User: The target is the biofilm development protein YmgB/AriR from the Rhizobium/Agrobacterium group.

Target sequence: MIRSVLSRQDIYLDSNDLGICQQALDAILVEMDIANNSEEAERAAAIIVQLYQQGIHDERQLFMLASADCGRIRRGTN

Starting antibody Fv, numbered sequentially along each chain (H: heavy, L: light, no prefix for the target): VH: QVQLVQSGAEVKKPGASVKVSCKAFGYSIDSWAMHWVRQAPGQGLEWVGWIPPYLGSTRYAQKFQGRVTMTRDTSISTAYMELSRLRSDDTAVYYCARIPLNEYNDVGSWGQGTMVTVSS VL: DIQMTQSPSSVSASVGDRVTIACQASQYINYYLNWYQQRPGKAPQLLIYAADNLGSGVPSRFSGSGSGTDFTLTINSLQPEDFATYYCQQYNRTPLTFGGGTKLEIK

Here is the predicted structure of the unmutated complex.
């Protein structure tokens, strides 16, 4: 998933950086009940890679920002 | 490194509830998904549900929906599964487990299992 | 839900034999498949993750292959400790589901 985004965008991440992105992606997919082989998973992966390239390298922070950006979890309260 | 130690065997009557604990050693339980899997005597493995990391929005297999609750207490590194309105066909060994969810980590750890027996 | 079908349900074999166990998913799951070994009276242990990656400490006589819907676990040159029950398990989507198991018995 992360690797397919990297290949399409011609981006290199080493194994440590890739691991951080993959862990954040796994947490998103689990939280939002997204199948691994879905367009939603691909979009989530792209968002995580974009955030990583913007300098956000902390797994928890990647999770929180990507979750908000995906817009999947909407609170019914105001 | 990661060790999961579960609570002891339980004998229950139909209609009762059971709460199984799973204490994690070596990692913080709020940053890893915790799975619960059961196995009836002589039978295969059946996924009950999980509690995911961070926000902890639980997911349960449909057959347990409404009867199972999974929680965690990070202050004591312990996860819980509570199953209510027990039936005889709930008799099984219940495992807590960390299951690999990606292609880069081979971390897989299972608790020793907790036998839950439901009999009249 | 994704159904996982294992075959055979049991197999008898001798030390030194080669054994192949099949697992079929009811839907496309790419490579999101694990294999587990369960010895009698013990918890399951990870053998293979992501269809073809050996788990930590797993002997090289174990191998996994396949993608999409059809997967295979191969055990080369069986050892006495390999007589156990084997399960495939998909993690493409919830609910996570297991195959029915394959019991490998000494002949």
């Amino acid at each position: 998933m992360i690797r397919s985004v990297l290949s399409r965008q011609d981006i290199y991440l080493d194994s440590n950086d890739l691991g951080i992105c993959q862990q954040a992606l796994d947490a998103i997919l689990v939280e939002m009940d997204i199948a691994n082989n879905s367009e939603e998973a691909e979009r989530a992966a792209a968002i995580i890679v974009q955030l990583y390239q913007q300098g956000i390298h902390d797994e928890r922070q990647l999770f929180m920002l990507a979750s908000a950006d995906c817009g999947r979890i909407r609170r019914g309260t105001n | 490194q990661v060790q999961l130690v579960q609570s002891g065997a339980e004998v229950k009557k139909p209609g009762a509830s059971v709460k199984v604990s799973c204490k994690a050693f070596g990692y913080s339980i709020d940053s890893w998904a915790m799975h619960w899997v059961r196995q009836a005597p002589g039978q295969g493995l059946e996924w009950v549900g999980w509690i995911p990391p961070y926000l902890g929005s639980t997911r349960y297999a449909q057959k347990f929906q409404g009867r199972v609750t999974m929680t965690r207490d990070t202050s004591i590194s312990t996860a819980y599964m509570e199953l209510s309105r027990l039936r005889s066909d709930d008799t099984a060994v219940y495992y807590c487990a960390r299951i690999p969810l990606n292609e880069y980590n081979d971390v897989g750890s299972w608790g020793q299992g907790t036998m839950v027996t439901v009999s009249s | 839900d994704i159904q996982m079908t294992q075959s055979p349900s049991s197999v008898s074999a001798s030390v030194g034999d080669r054994v192949t166990i099949a697992c079929q998913a009811s839907q496309y799951i790419n490579y999101y498949l694990n294999w587990y070994q369960q010895r009698p009276g013990k918890a399951p242990q990870l053998l293979i993750y992501a269809a073809d990656n050996l788990g930590s400490g797993v002997p090289s006589r174990f191998s996994g292959s396949g993608s999409g819907t059809d997967f295979t676990l191969t055990i080369n040159s069986l050892q006495p400790e390999d007589f156990a029950t084997y399960y495939c398990q998909q993690y493409n989507r919830t609910p996570l589901t297991f195959g029915g198991g394959t019991k490998l018995e000494i002949k």

Advisor: All structures and outcomes here are computed predictions, with no binding measurements behind them.

User: What does L:Y91A do?

Advisor: The modelled interaction gets stronger, and this variant becomes the incumbent. In CDR-L3, L:Tyr91 hydrogen-bonds to target Asn36 through its backbone, so alanine can keep that bond. With the ring gone, the backbone of H:Leu101 also bonds to Asn36, although H:Asn102 loses its packing against Gln22 and Asp26. The smaller side chain may let the loops settle more closely around Asn36.

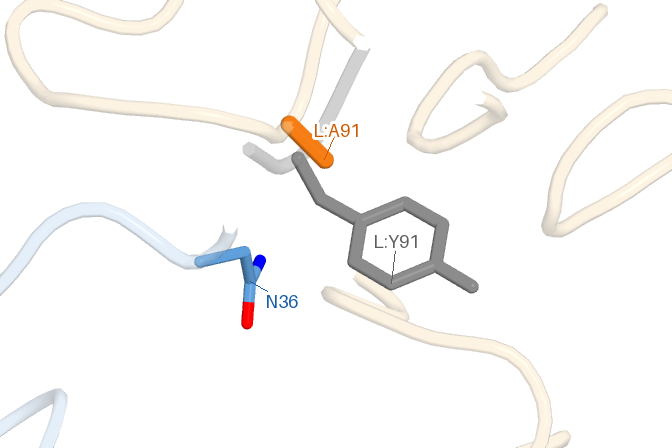
L:Y91A beside target Asn36, with the old side chain in gray, the new one in orange and target residues in blue. In every panel, a dashed line is a polar contact in that particular model; the text goes by what most predictions agree on, which may be fewer bonds.

User: How does H:L55Q fare?

Advisor: It is predicted to bind far worse, so leucine stays. H:Leu55 in CDR-H2 rests against Glu31, Phe63 and Met64 on the target's helices. The variant has no reliable modelled pose, so its contacts are unknown, but a polar amide is probably a poor partner for the hydrophobic patch formed by phenylalanine and methionine.

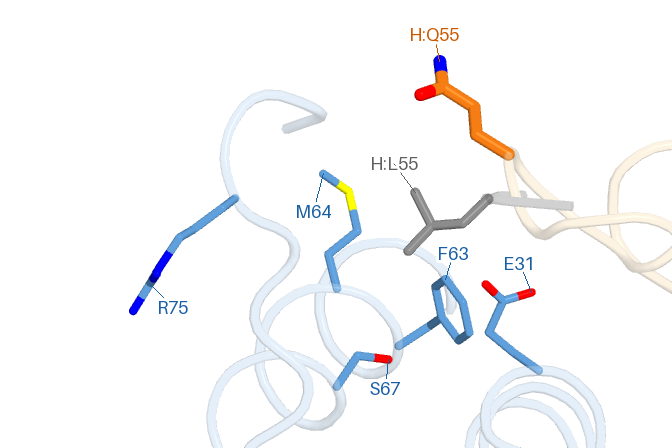
H:L55Q with target Glu31, Phe63, Met64, Ser67 and Arg75.

User: And H:N105R, in CDR-H3?

Advisor: Predicted affinity is lower, and the change is dropped. H:Asn105 only grazes target Asp26, and arginine does little more than brush Gln23. Elsewhere, H:Asp30 gains a salt bridge to Arg60, but H:Pro52 and the H:Ser57 backbone lose contacts with Glu31, and L:Asn92 loses its bond to the Asn37 backbone. The long side chain may shift the binder while adding little of its own.

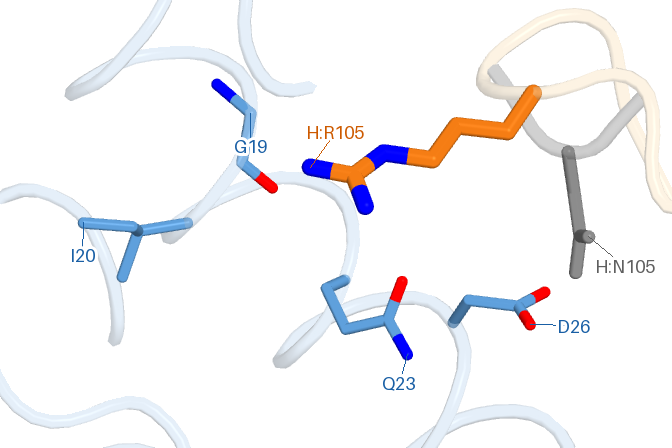
H:N105R with target Gly19, Ile20, Gln23 and Asp26.

User: What happens with L:N92D?

Advisor: This change is predicted to boost binding, and it joins L:Y91A in the incumbent. L:Asn92 pairs backbone to backbone with target Asn36 and hydrogen-bonds to the backbone of Asn37. Aspartate keeps both bonds, adds one to the Asn36 backbone and packs against Asn37. Neighbouring L:Arg93 now bonds to the Asn37 backbone too, and the H:Gly56 backbone reaches Glu31. A carboxylate accepts hydrogen bonds on both oxygens, which plausibly suits the backbone NH groups of this target loop.

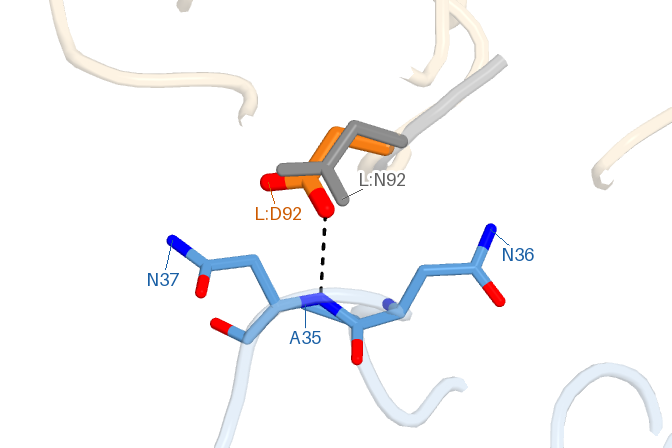
L:N92D beside target Ala35, Asn36 and Asn37.

User: What about H:Y54D together with L:T94I?

Advisor: The pair underperforms by a wide margin in silico, and neither change is kept. In the incumbent, H:Tyr54 of CDR-H2 lies against target Ala27, Arg60 and Phe63 and hydrogen-bonds to Glu59, while L:Thr94 of CDR-L3 touches and hydrogen-bonds to Asp33. The variant cannot be placed with confidence. Aspartate removes a broad ring and could bring negative charge near Glu59, and isoleucine lacks threonine's hydroxyl. Either or both could be responsible.

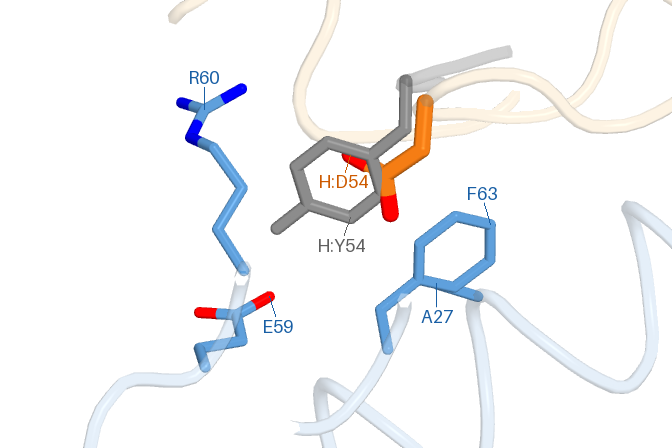
H:Y54D, with the variant laid onto the earlier design's pose, among target Ala27, Glu59, Arg60 and Phe63.

User: How does L:Y32A compare with the incumbent?

Advisor: Its predicted affinity is much lower, so the incumbent stands. L:Tyr32 in CDR-L1 packs against both Asn36 and Asn37 of the target, and with alanine no dependable pose emerges. A methyl group presumably cannot replace the wide surface that the ring offers this loop.

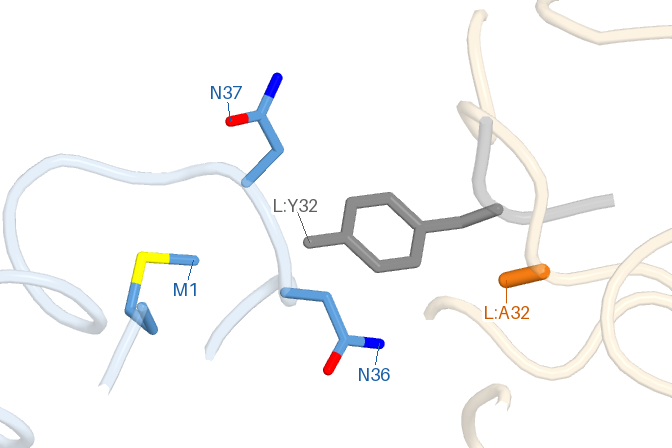
L:Y32A with target Met1, Asn36 and Asn37.

User: What comes of L:N30T, in the same binder loop?

Advisor: The modelled interaction gets weaker, and asparagine is retained. L:Asn30 sits against target Asn37, which threonine hardly reaches. L:Tyr28 also loses its packing on Asn37, and the H:Gly56 backbone no longer bonds to Glu31. The shorter, branched side chain seems to loosen the fit of CDR-L1 around Asn37.

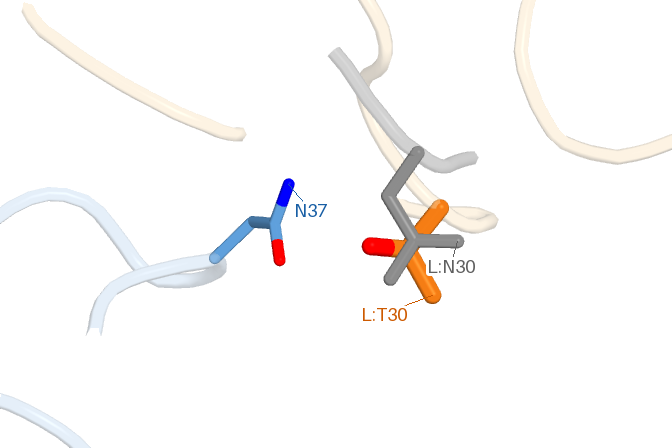
L:N30T beside target Asn37.

User: And H:R59H?

Advisor: Predicted affinity is about the same, and the incumbent keeps arginine. H:Arg59 in CDR-H2 packs against target Asp33 and forms a salt bridge with it. Histidine preserves the packing and makes a hydrogen bond instead, which suggests that a polar partner can serve Asp33 without a full positive charge.

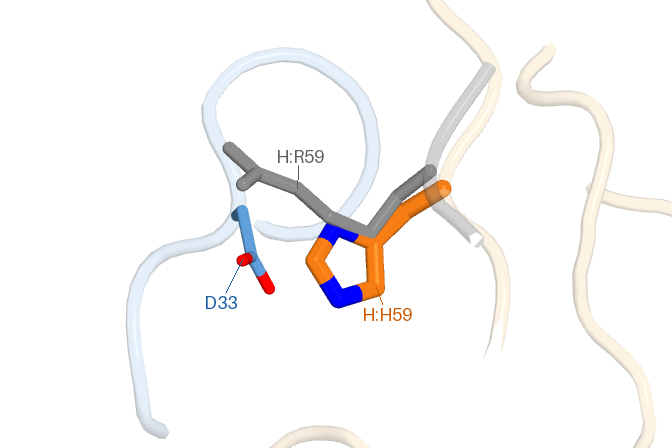
H:R59H beside target Asp33.

User: What does L:Y32H do?

Advisor: It is predicted to diminish binding sharply, so tyrosine stays. Histidine still packs against target Asn36 but gives up tyrosine's contact with Asn37. L:Arg93 loses its bond to the Asn37 backbone and H:Leu55 comes away from Met64, while CDR-H3 gains packing on Leu18 and Gln22. Taken with the alanine variant, this suggests that the position needs a side chain large enough to cover both asparagines.

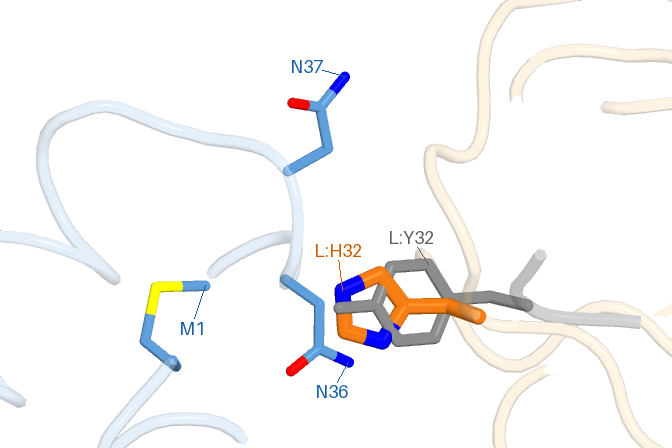
L:Y32H with target Met1, Asn36 and Asn37.

User: How do H:W32Y and H:P52G fare together?

Advisor: This variant outperforms the incumbent in silico, and both changes are carried forward. In CDR-H1, H:Trp32 packs against target Gln23, whereas tyrosine hydrogen-bonds to it. In CDR-H2, H:Pro52 contacts Val30 and Glu31, whereas glycine only skims Val30, but H:Ala33 and H:Pro53 now close in on that valine. The hydroxyl may suit the glutamine amide, and glycine may give its neighbours room to approach the helix. Neither change is tested alone, so the credit cannot be divided.

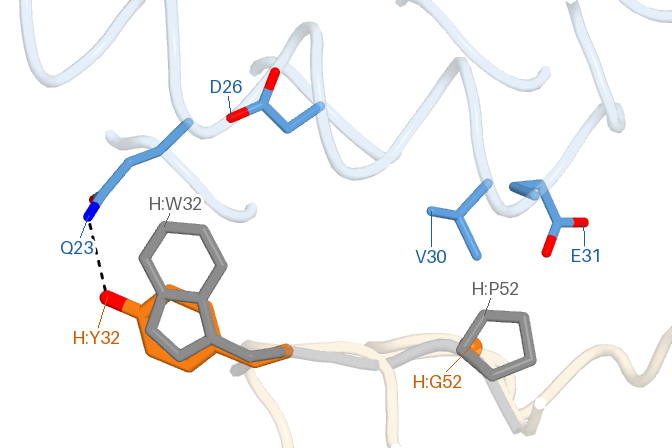
H:W32Y and H:P52G with target Gln23, Asp26, Val30 and Glu31.

User: What about H:S57Y with H:R59K?

Advisor: The modelled interaction is essentially as strong as before, and neither is adopted. H:Ser57 in CDR-H2 hydrogen-bonds to target Glu31. Tyrosine packs against that residue and bonds to it through the backbone, as H:Leu55 now does too. Lysine reproduces arginine's packing and salt bridge with Asp33. Both acidic residues remain engaged, which may be why little changes.

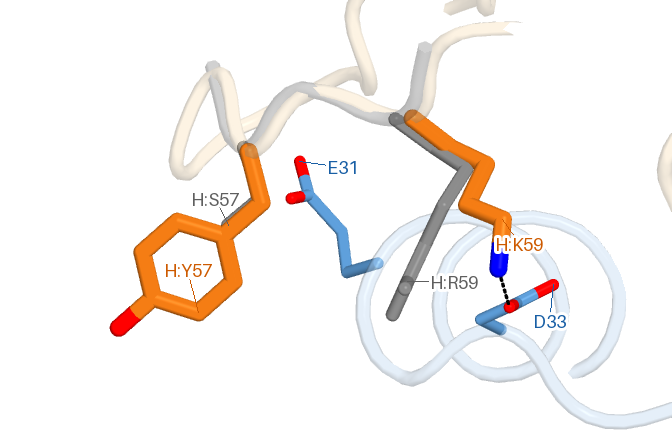
H:S57Y and H:R59K beside target Glu31 and Asp33.

User: What happens with L:D92H?

Advisor: The variant is predicted to bind worse, so aspartate remains. L:Asp92 hydrogen-bonds to the backbone of target Asn36 and Asn37, while histidine makes only glancing contact with Ala35 and Asn36. L:Ala91 and L:Arg93 lose their bonds to this loop, and L:Tyr28 loses its packing. New bonds from H:Asn102 to Asn36 and L:Tyr32 to Asn37 apparently do not compensate. The bulkier ring probably disrupts the close pairing between CDR-L3 and the target backbone.

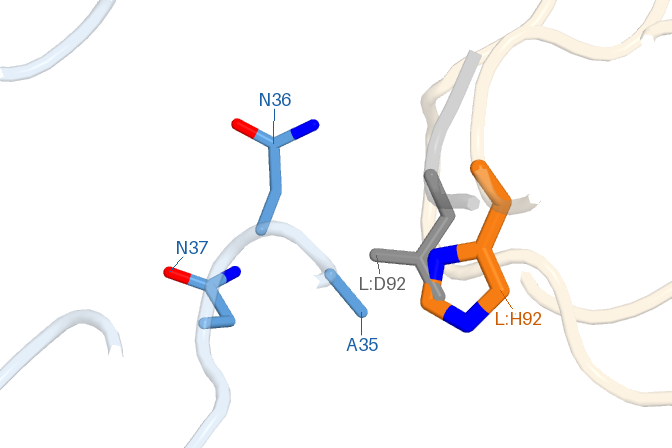
L:D92H beside target Ala35, Asn36 and Asn37.

User: And H:Y54F?

Advisor: It performs on a par with the incumbent in silico, and tyrosine is kept. Phenylalanine retains the packing against target Ala27, Arg60 and Phe63, and touches Glu59 without the hydrogen bond. The ring therefore appears to matter more than the hydroxyl. That fits the poor showing of the pair containing H:Y54D, though it does not isolate the cause there.

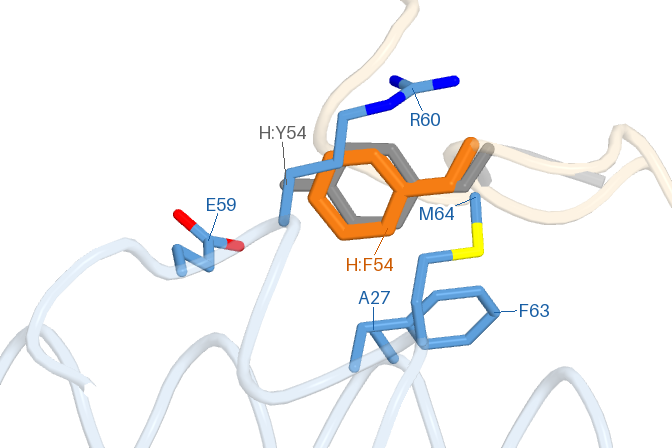
H:Y54F among target Ala27, Glu59, Arg60, Phe63 and Met64.

User: How does H:S57V compare?

Advisor: Predicted affinity holds roughly level, and serine stays. Valine trades serine's hydrogen bond to target Glu31 for packing against it. Along with the earlier tyrosine variant, this points to a tolerant position where either kind of contact will do.

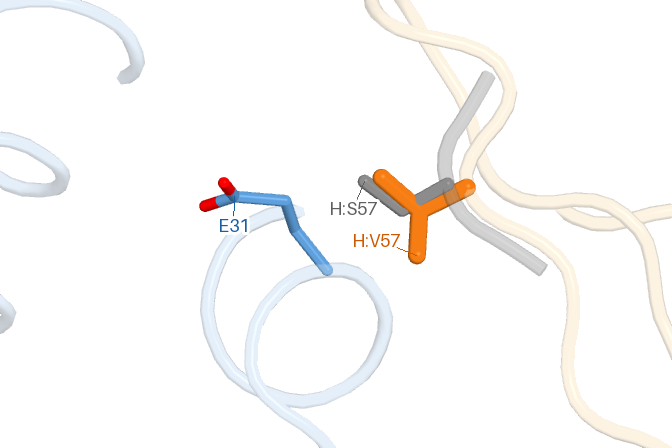
H:S57V beside target Glu31.

User: What do H:W50Y and L:Y32T do together?

Advisor: The modelled interaction gets much weaker, and both are discarded. H:Trp50 in CDR-H2 packs against target Val30, and tyrosine keeps that contact while adding a bond to the Val30 backbone. H:Arg59 also gains a bond to the Glu31 backbone. However, L:Thr32 reaches Asn36 without Asn37, and H:Leu101, L:Ala91 and L:Arg93 all lose hydrogen bonds to that loop. The other L:Tyr32 replacements make threonine the likelier cause, but the effect of H:W50Y alone is unknown.

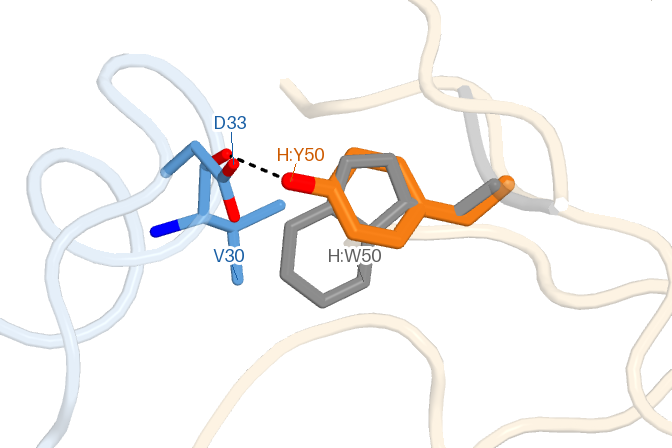
H:W50Y beside target Val30 and Asp33.

User: Which design comes out best overall?

Advisor: It is the incumbent carrying L:Y91A, L:N92D, H:W32Y and H:P52G. It is predicted to bind far better than the starting design, and its interface is modelled with confidence.

Final sequence: VH: QVQLVQSGAEVKKPGASVKVSCKAFGYSIDSYAMHWVRQAPGQGLEWVGWIGPYLGSTRYAQKFQGRVTMTRDTSISTAYMELSRLRSDDTAVYYCARIPLNEYNDVGSWGQGTMVTVSS VL: DIQMTQSPSSVSASVGDRVTIACQASQYINYYLNWYQQRPGKAPQLLIYAADNLGSGVPSRFSGSGSGTDFTLTINSLQPEDFATYYCQQADRTPLTFGGGTKLEIK

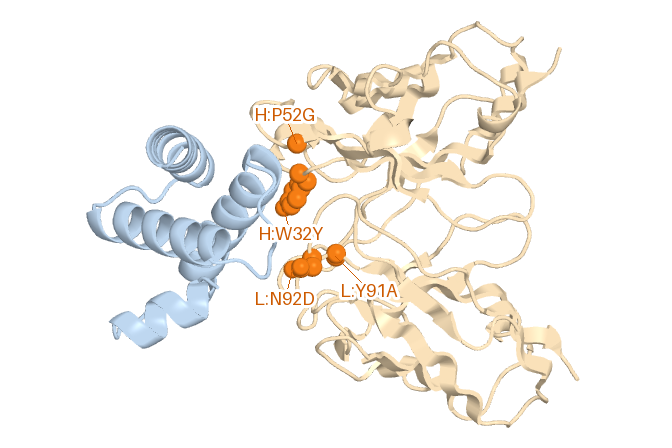
The whole final complex, with the target in pale blue, the binder in pale orange and the side chains that differ from the start as orange spheres.

User: What does this target want from a binder?

Advisor: The predictions favor a close fit at two sites. At the target's Asn36 and Asn37 loop, they favor the broad ring of L:Tyr32, a small L:Ala91 that bonds through its backbone, a compact acceptor in L:Asp92, and L:Asn30 over threonine.

On the target's helices, they favor hydrophobic H:Leu55 against Phe63 and Met64, with tyrosine or phenylalanine at H:54. H:Tyr32 and H:Gly52 are favored as a pair, giving a bond to Gln23 while H:Ala33, H:Trp50 and H:Pro53 surround Val30. There is more freedom opposite Glu31 and Asp33, where H:57 accepts varied side chains and H:59 accepts the basic or hydrogen-bonding ones tried.

The predictions argue against shrinking L:Tyr32, making H:Leu55 polar, placing histidine at L:92 or arginine at H:105, and combining H:Y54D with L:T94I.